# Reading side-chain replacements in a minibinder for a ribose ABC transporter

The starting design is a helical minibinder of 63 residues, set against a ribose ABC transporter protein from Paracoccus. The target sequence may represent a single domain.

Target sequence: MLKGINPRITPEMLYVMAQMGHGDDLAIVDANFPAYALARHLPHDRVLHFAGRLPGAVQTVLTLLPLDRFVPAAATTMQVVGDPEAVPAPVAEIIPIIEQAGSSLQSVERFDFYEMTRSCFAVLQTQEGRLYGNVILKKGVIPVG

Starting design: MSERFRAIEAELERAAKRMEPQRARLARGLFRSLKQGSKAALKAMIVKFRRDGNTKMVRLLNQ

Predicted starting complex, target first:
């Protein structure tokens, strides 16, 4: 454990999030998501694991990762196939977390979400068992005085 | 069916005309879940509309 670091941040999460630059994406995905298949072109240490569900993972990541303010929405979720207006329970639960961090949520179709995942810097797989428990977060900047 | 939900829907559609289409879709989806009894959707709508500065919607949601 480290002073000022949330204890749910693993050493691997800390290393990867520190390596990310402005505009790099982190996918945070449910337990059923094909993380290794979609990240096979990345170094093998870029598929990470979080012990918990999606809202806890997002809350934990956002204790360190700033969200991008140069886009209208720094969080992107996966639409329910055939029902793009539906808001799955895990998505509803992260909306206040994202809003309180100063950003907004958008959604894209499943295939587009998979394509975005292939372009992510890393993939954090959670223990989320509910369907559509996925979000991509875009890293912002930390202003220095 | 309820007068509360009718008032929320009316304010939602008024607010949605000034939103980007993706944000409007999200707000409508949250309202759909709210009508189905979702407490997570209620909380999400309150936080979202408070941040947007829509105090009328926040008041309606808190009734």
């Amino acid at each position: 454990m480290l002073k000022g670091i949330n204890p749910r941040i693993t050493p691997e999460m800390l290393y990867v999030m520190a390596q990310m630059g402005h505009g790099d994406d982190l996918a945070i995905v449910d337990a059923n998501f094909p993380a290794y298949a979609l990240a096979r072109h990345l170094p093998h240490d870029r598929v990470l694991h979080f012990a918990g569900r999606l809202p806890g993972a997002v809350q934990t990541v956002l204790t360190l990762l700033p969200l991008d303010r140069f886009v209208p929405a720094a969080a992107t979720t996966m639409q329910v196939v055939g029902d793009p207006e539906a808001v799955p329970a895990p998505v509803a639960e992260i909306i206040p977390i994202i809003e309180q961090a100063g950003s907004s949520l958008q959604s894209v179709e499943r295939f587009d979400f998979y394509e975005m995942t292939r372009s992510c810097f890393a993939v954090l797989q959670t223990q989320e068992g509910r369907l559509y428990g996925n979000v991509i977060l875009k890293k912002g900047v930390i202003p220095v005085g | 069916m309820s007068e509360r939900f009718r008032a929320i829907e009316a304010e939602l559609e008024r607010a949605a005309k000034r939103m980007e289409p993706q944000r409007a879709r999200l707000a409508r989806g949250l309202f759909r879940s709210l009508k189905q009894g979702s407490k997570a959707a209620l909380k999400a709508m309150i936080v979202k509309f408070r941040r947007d500065g829509n105090t009328k919607m926040v008041r309606l949601l808190n009734q």

The binder rests on the target with its second and third helices. From helix 2, Leu26 and Leu30 cover a nonpolar patch formed by target Val87, Ile95 and Leu105, while binder Arg25 and Arg32 meet the loop from target Asp83 to Ala86. From helix 3, Ala40, Lys43, Ala44 and Val47 follow the target helix bearing Ala92, Ile95, Pro96 and Glu99. Binder Arg51 pairs with that glutamate and reaches the loop beyond.

All structures and binding outcomes here come from a structure prediction model, not from measurement. Each trial makes one replacement in the binder and compares the result with the current lead, which at first is the starting design.

## Trial 1: Ala40Ser

What does adding a hydroxyl group to this helix 3 alanine do?

Prediction: The modelled interaction gets weaker, and Ala40 stays. Alanine rests against target Ala92, whereas serine meets target Ala89 and hydrogen-bonds to Glu93. Binder Arg25, Lys43 and Val47 lose their packing on target Pro84, Pro96 and Glu99, respectively, so the new bond may come at the cost of the surrounding fit.

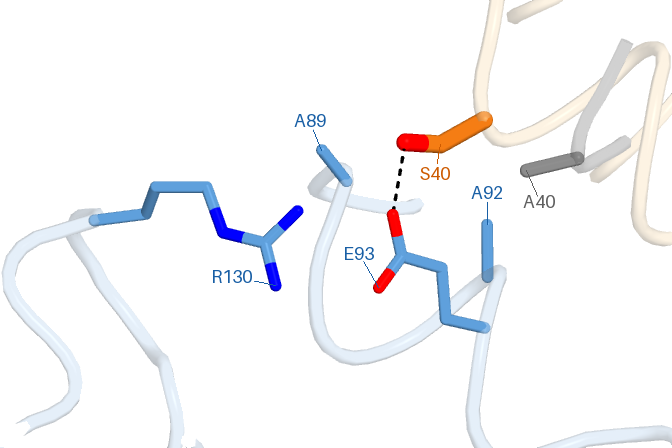
Ala40Ser, with the old side chain in gray, the new one in orange, and target Ala89, Ala92, Glu93 and Arg130 in blue. Here and below, any dashes link polar atoms that lie close in one sampled model; the text follows the consensus of the predictions, so the two can differ.

## Trial 2: Arg51His

How does the design fare with histidine in place of this helix 3 arginine?

Prediction: It is expected to be a much weaker binder and is set aside. Arginine forms a salt bridge with target Glu99 and hydrogen bonds to the backbone of Gly102 and Ser103. Histidine, shorter and mostly uncharged, only grazes Glu99. Having no polar link left at this position probably explains the drop.

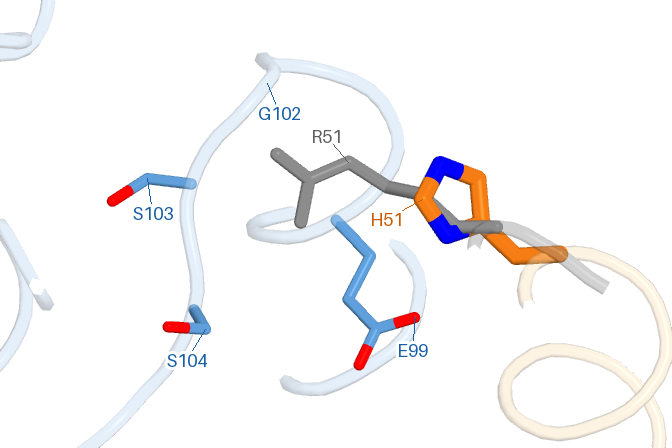
Arg51His beside target Glu99, Gly102, Ser103 and Ser104.

## Trial 3: Val47Gly

What follows from removing this side chain in helix 3?

Prediction: The modelled interaction gets far weaker, so Val47 remains. Valine lies against target Pro96 and Glu99, and with glycine the binder cannot be placed reliably. Glycine offers no side chain for packing and tends to destabilize helices, and either effect could contribute.

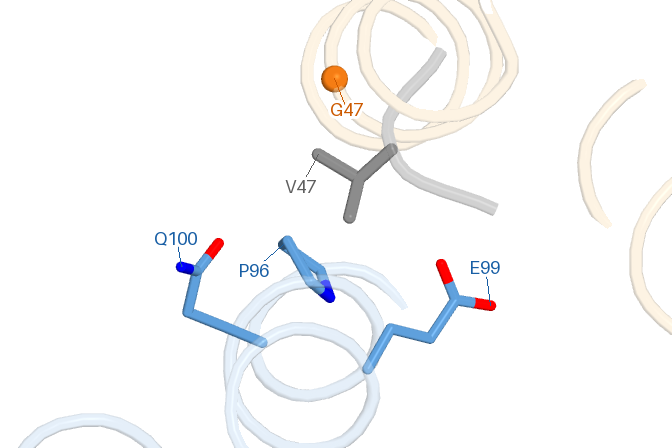
Val47Gly with target Pro96, Glu99 and Gln100.

## Trial 4: Val47Leu

What if the same valine becomes leucine?

Prediction: A much weaker binder is expected, and valine is kept. Leucine reaches target Pro96 but no longer Glu99, and the binder shifts. Its Arg23 gains a salt bridge to target Glu99, but its Arg25 leaves target Pro84 and Glu85, and its Leu30 trades target Val87 for Ala92. Together with the glycine result, this suggests a site sensitive to size and shape.

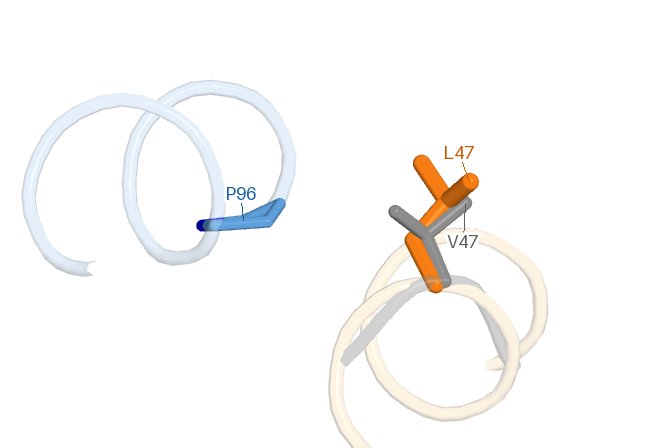
Val47Leu near target Pro96, with the old binder superimposed on the new pose.

## Trial 5: Arg25Asn

How does a short, neutral amide compare with arginine here in helix 2?

Prediction: The modelled interaction weakens, and the replacement is dropped. Arginine spans target Pro84 and Glu85, while asparagine meets only Glu85. New contacts form with target Gln106 and Ser107, but binder Leu26 comes off target Ile95. Arginine's reach and charge may help seat the helix beside this acidic loop.

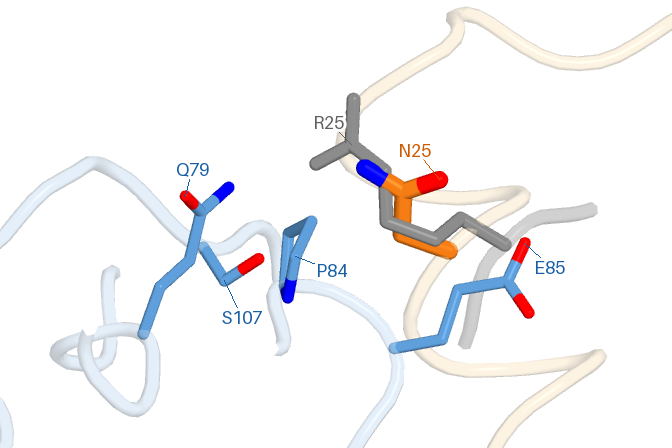
Arg25Asn among target Gln79, Pro84, Glu85 and Ser107.

## Trial 6: Glu20Gln

What happens when this binder loop residue loses its negative charge?

Prediction: The modelled interaction is about the same, leaving the current lead in place. Glutamate only brushes target Pro72, and glutamine has no consistent partner, as fits a peripheral position. Elsewhere, target Glu99 gains a salt bridge with binder Arg23 and loses contact with binder Val47.

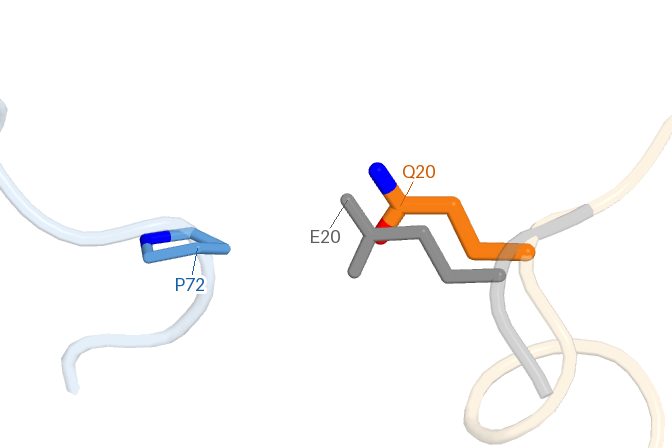
Glu20Gln and target Pro72.

## Trial 7: Ser33Asn

What comes of exchanging this helix 2 serine for asparagine?

Prediction: The modelled interaction gets stronger, and this variant becomes the current lead. Serine scarcely reaches target Val87, whereas the longer asparagine hydrogen-bonds to its backbone. Binder Ala40 meanwhile loses contact with target Ala92. The extra reach toward the target loop may help, though the bond itself need not be the cause.

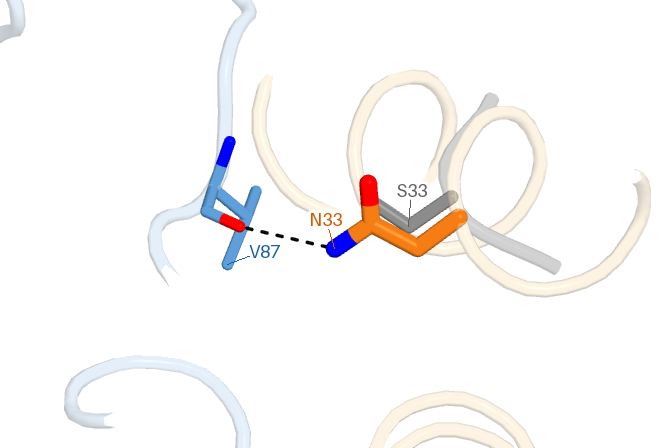
Ser33Asn next to target Val87.

## Trial 8: Leu26Ser

How does the binder respond to serine in place of this helix 2 leucine?

Prediction: It is expected to bind far more weakly, so Leu26 stays. In the current lead, leucine sits against target Ile95, while the serine variant has no dependable placement. A small polar group is probably a poor cover for this hydrophobic surface.

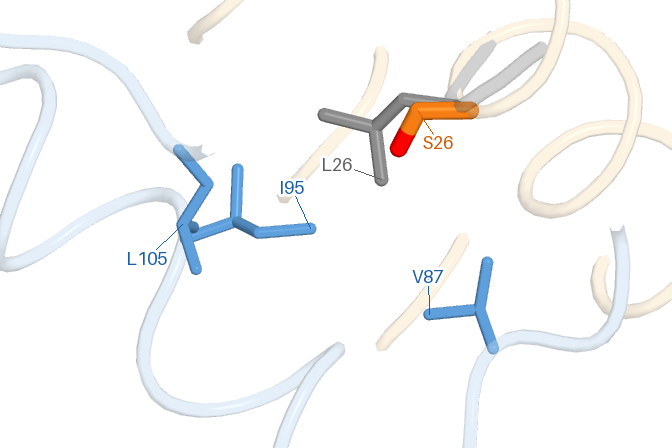
Leu26Ser with target Val87, Ile95 and Leu105, the variant overlaid on the earlier design's pose.

## Trial 9: Lys48Met

What is the effect of turning this helix 3 lysine into methionine?

Prediction: A stronger binder is expected, and the current lead now carries Ser33Asn+Lys48Met. Lysine hardly meets target Glu99, whereas methionine nestles against both Ile95 and Glu99. Binder Leu26 and Ala44 gain packing on target Leu105 and Pro96, respectively, and binder Arg23 forms a salt bridge with Glu99, although packing on target Ala86 and Ser103 is lost. An uncharged, nonpolar chain plausibly suits the edge of the hydrophobic patch better.

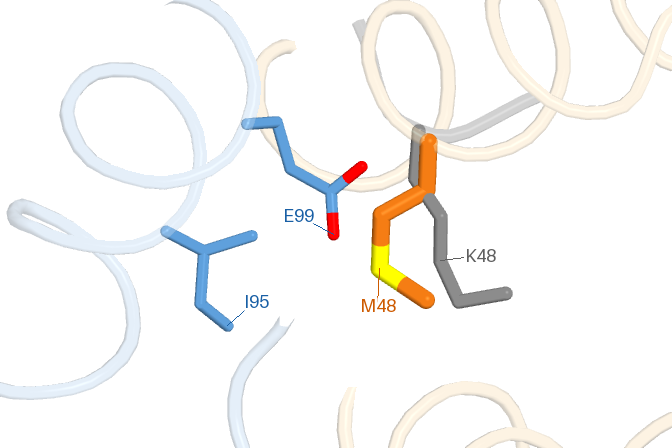
Lys48Met alongside target Ile95 and Glu99.

## Trial 10: Ala44Val

What does a branched side chain do at this helix 3 position?

Prediction: The modelled interaction becomes much weaker, and Ala44 is retained. Both residues contact target Ile95 and Pro96, but with valine, binder Leu30 loses target Ala92 and binder Lys43 loses Pro96. The added bulk may wedge apart helices that need to lie close.

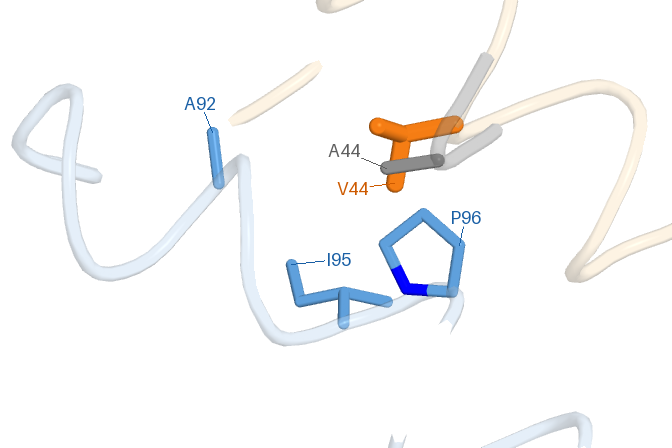
Ala44Val facing target Ala92, Ile95 and Pro96.

## Trial 11: Gln22His

How does histidine compare with this glutamine in helix 2?

Prediction: Expected binding hardly changes, and the current lead stands. Both side chains lie against target Gln106. Glutamine's hydrogen bond to the backbone of target Ser107 disappears, as does the bond from binder Arg25 to that serine, suggesting that neither is essential.

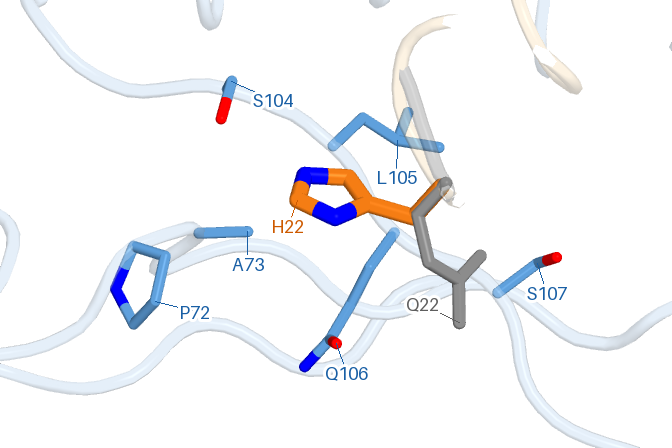
Gln22His with target Leu105, Gln106, Ser107 and nearby residues.

## Trial 12: Ala44Met

What if position 44 in helix 3 takes a long, flexible side chain?

Prediction: The variant is expected to be a far weaker binder and is discarded. Alanine fits against target Ile95 and Pro96, but methionine yields no trustworthy bound arrangement. Since two differently shaped nonpolar residues both fare badly, lack of room is the likely reason.

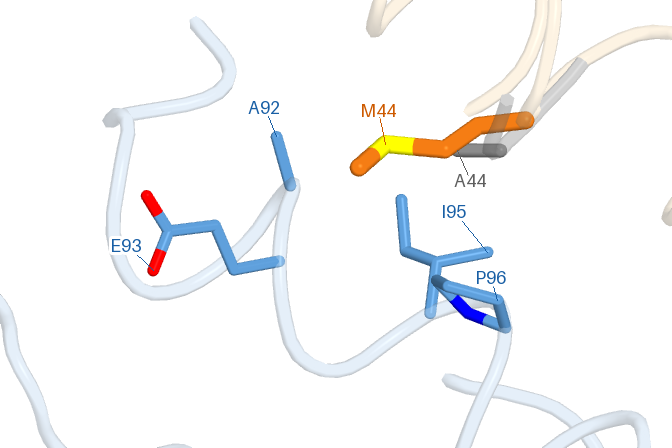
Ala44Met opposite target Ala92, Glu93, Ile95 and Pro96.

## Trial 13: Lys43Gln

What results from swapping this helix 3 lysine for neutral glutamine?

Prediction: The modelled interaction holds roughly steady, and Lys43 stays. Lysine leans on target Pro96, which glutamine only skims. Neither that contact nor the positive charge appears to contribute much.

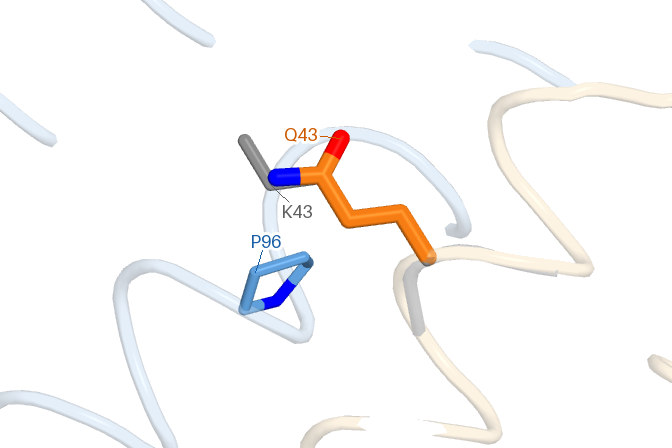
Lys43Gln beside target Pro96.

## Trial 14: Arg51Lys

How does lysine perform in place of arginine at position 51?

Prediction: About equal binding is expected, so the current lead keeps arginine. Lysine preserves the salt bridge with target Glu99 and the hydrogen bond to the backbone of Ser103, and it bonds to the backbone of Glu99 instead of Gly102. Another long, positive side chain seems able to do the same job.

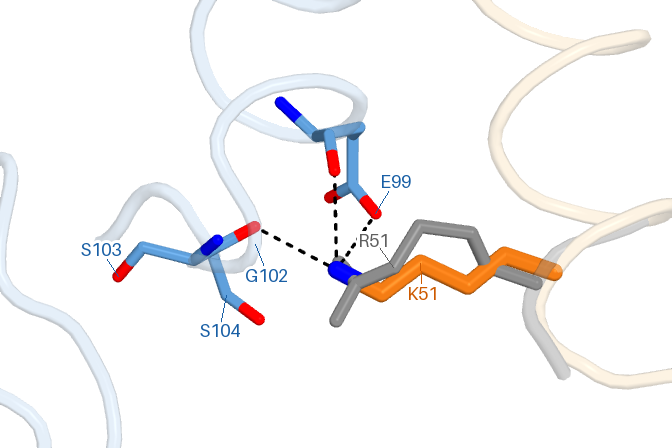
Arg51Lys with target Glu99, Gly102, Ser103 and Ser104.

## Trial 15: Asn33Glu

What happens when the asparagine introduced in helix 2 becomes glutamate?

Prediction: The modelled interaction is essentially unchanged, and Asn33 remains. Glutamate loses the hydrogen bond to the backbone of target Val87. Binder Leu26 and Arg28 also lose some packing, while binder Ala40 regains target Ala92. The bond therefore looks dispensable, and the contacts do not fully explain asparagine's advantage over serine.

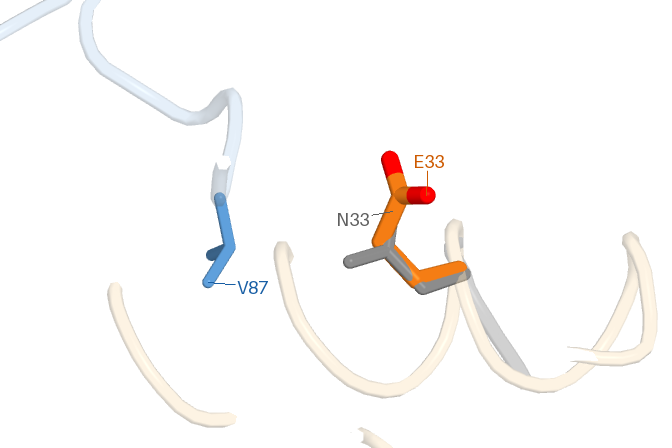
Asn33Glu near target Val87.

## Trial 16: Met48Leu

How does leucine compare with the methionine introduced in helix 3?

Prediction: It gives a binder of similar expected strength, and Met48 is kept. Leucine gives up methionine's packing on target Ile95 and only grazes Glu99, while binder Leu26 loses target Val87 and Leu105. The earlier gain may thus owe more to replacing lysine with something nonpolar than to methionine's particular contacts.

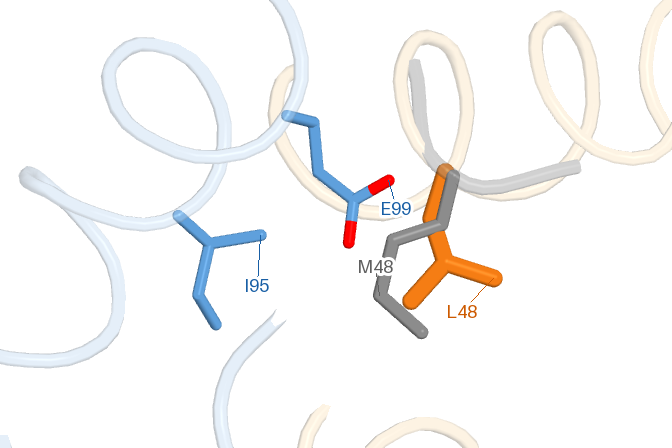
Met48Leu next to target Ile95 and Glu99.

## Trial 17: Arg28Tyr

What does an aromatic ring do in place of this helix 2 arginine?

Prediction: The modelled interaction stays about level, and the replacement is not adopted. In the current lead, arginine rests on target Glu85, whereas tyrosine finds no lasting contact. Binder Leu26 also loses target Leu105, apparently at little cost.

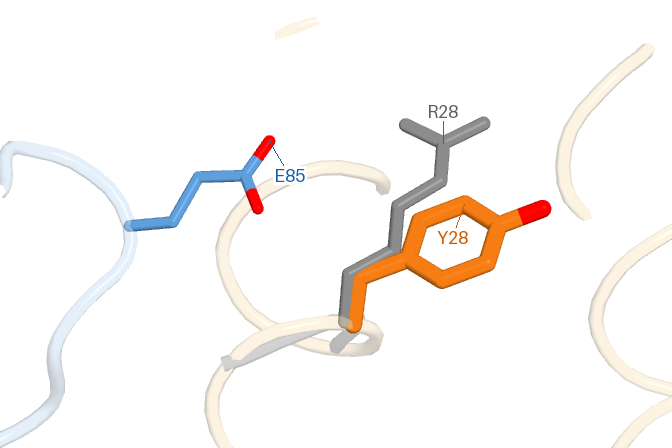
Arg28Tyr and target Glu85.

## Trial 18: Arg28Asn

What if the same arginine becomes asparagine?

Prediction: Expected binding is much the same, so Arg28 stays. Asparagine maintains the contact with target Glu85 without a positive charge. Taken with tyrosine, this points to a tolerant position.

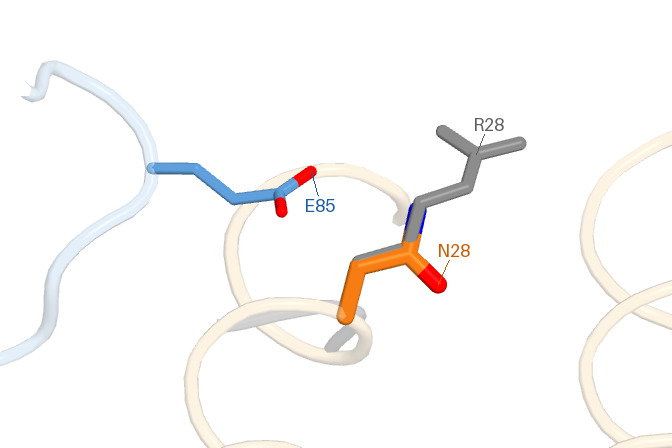
Arg28Asn beside target Glu85.

## Trial 19: Arg51Asn

How does the design fare with a short, neutral amide at position 51?

Prediction: The modelled interaction shows little change, and the current lead stands. Asparagine replaces arginine's salt bridge and backbone bonds with a hydrogen bond to target Glu99. A polar link to Glu99, which arginine, lysine and asparagine make and histidine lacks, may be what matters. However, histidine's trial uses the starting design, and the current lead could simply be more forgiving.

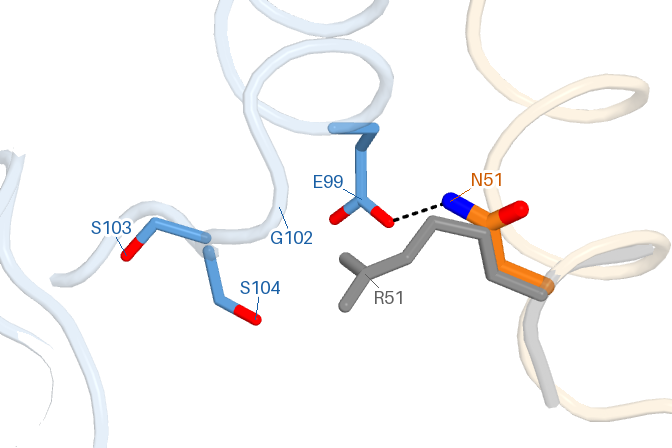
Arg51Asn among target Glu99, Gly102, Ser103 and Ser104.

## The final design: Ser33Asn+Lys48Met

The best design overall carries Ser33Asn+Lys48Met. It is expected to be a much stronger binder than the starting design, and its interface is predicted with confidence.

Final sequence: MSERFRAIEAELERAAKRMEPQRARLARGLFRNLKQGSKAALKAMIVMFRRDGNTKMVRLLNQ

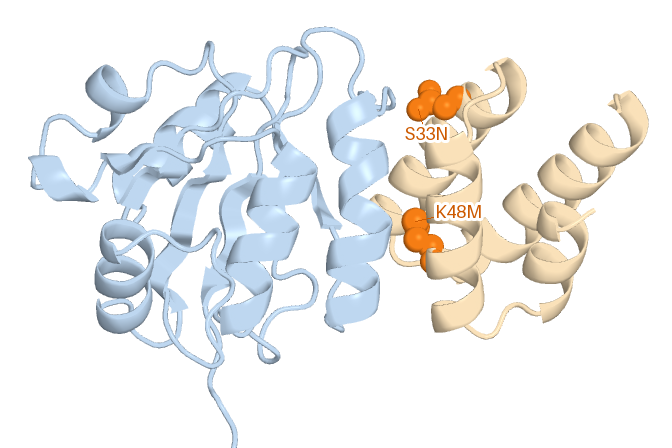
The whole final complex, with the target in pale blue, the binder in pale orange, and the Ser33Asn+Lys48Met side chains as orange spheres.

## What this target wants from a binder

The predictions favor a closely fitted nonpolar face over target Val87, Ala92, Ile95, Pro96 and Leu105. On the binder, that means leucine at 26, a residue as small as alanine at 44, and valine at 47. Binder Leu30 shares this face, though no trial tests it. At binder position 48, methionine is favored over lysine, and leucine serves about as well.

Around that core, the predictions favor binder Arg25 beside target Glu85, and a side chain at 51 that can make a polar link to target Glu99. At binder position 33, asparagine is preferred to serine, with glutamate comparable. Binder positions 20, 22, 28 and 43 tolerate the replacements tried.

The changes to avoid most are added bulk at 44, glycine or leucine at 47, serine at 26 and histidine at 51. Serine at 40 and asparagine at 25 carry smaller but clear predicted costs. A new hydrogen bond or salt bridge does not ensure a stronger modelled interaction, especially when the packing around it suffers.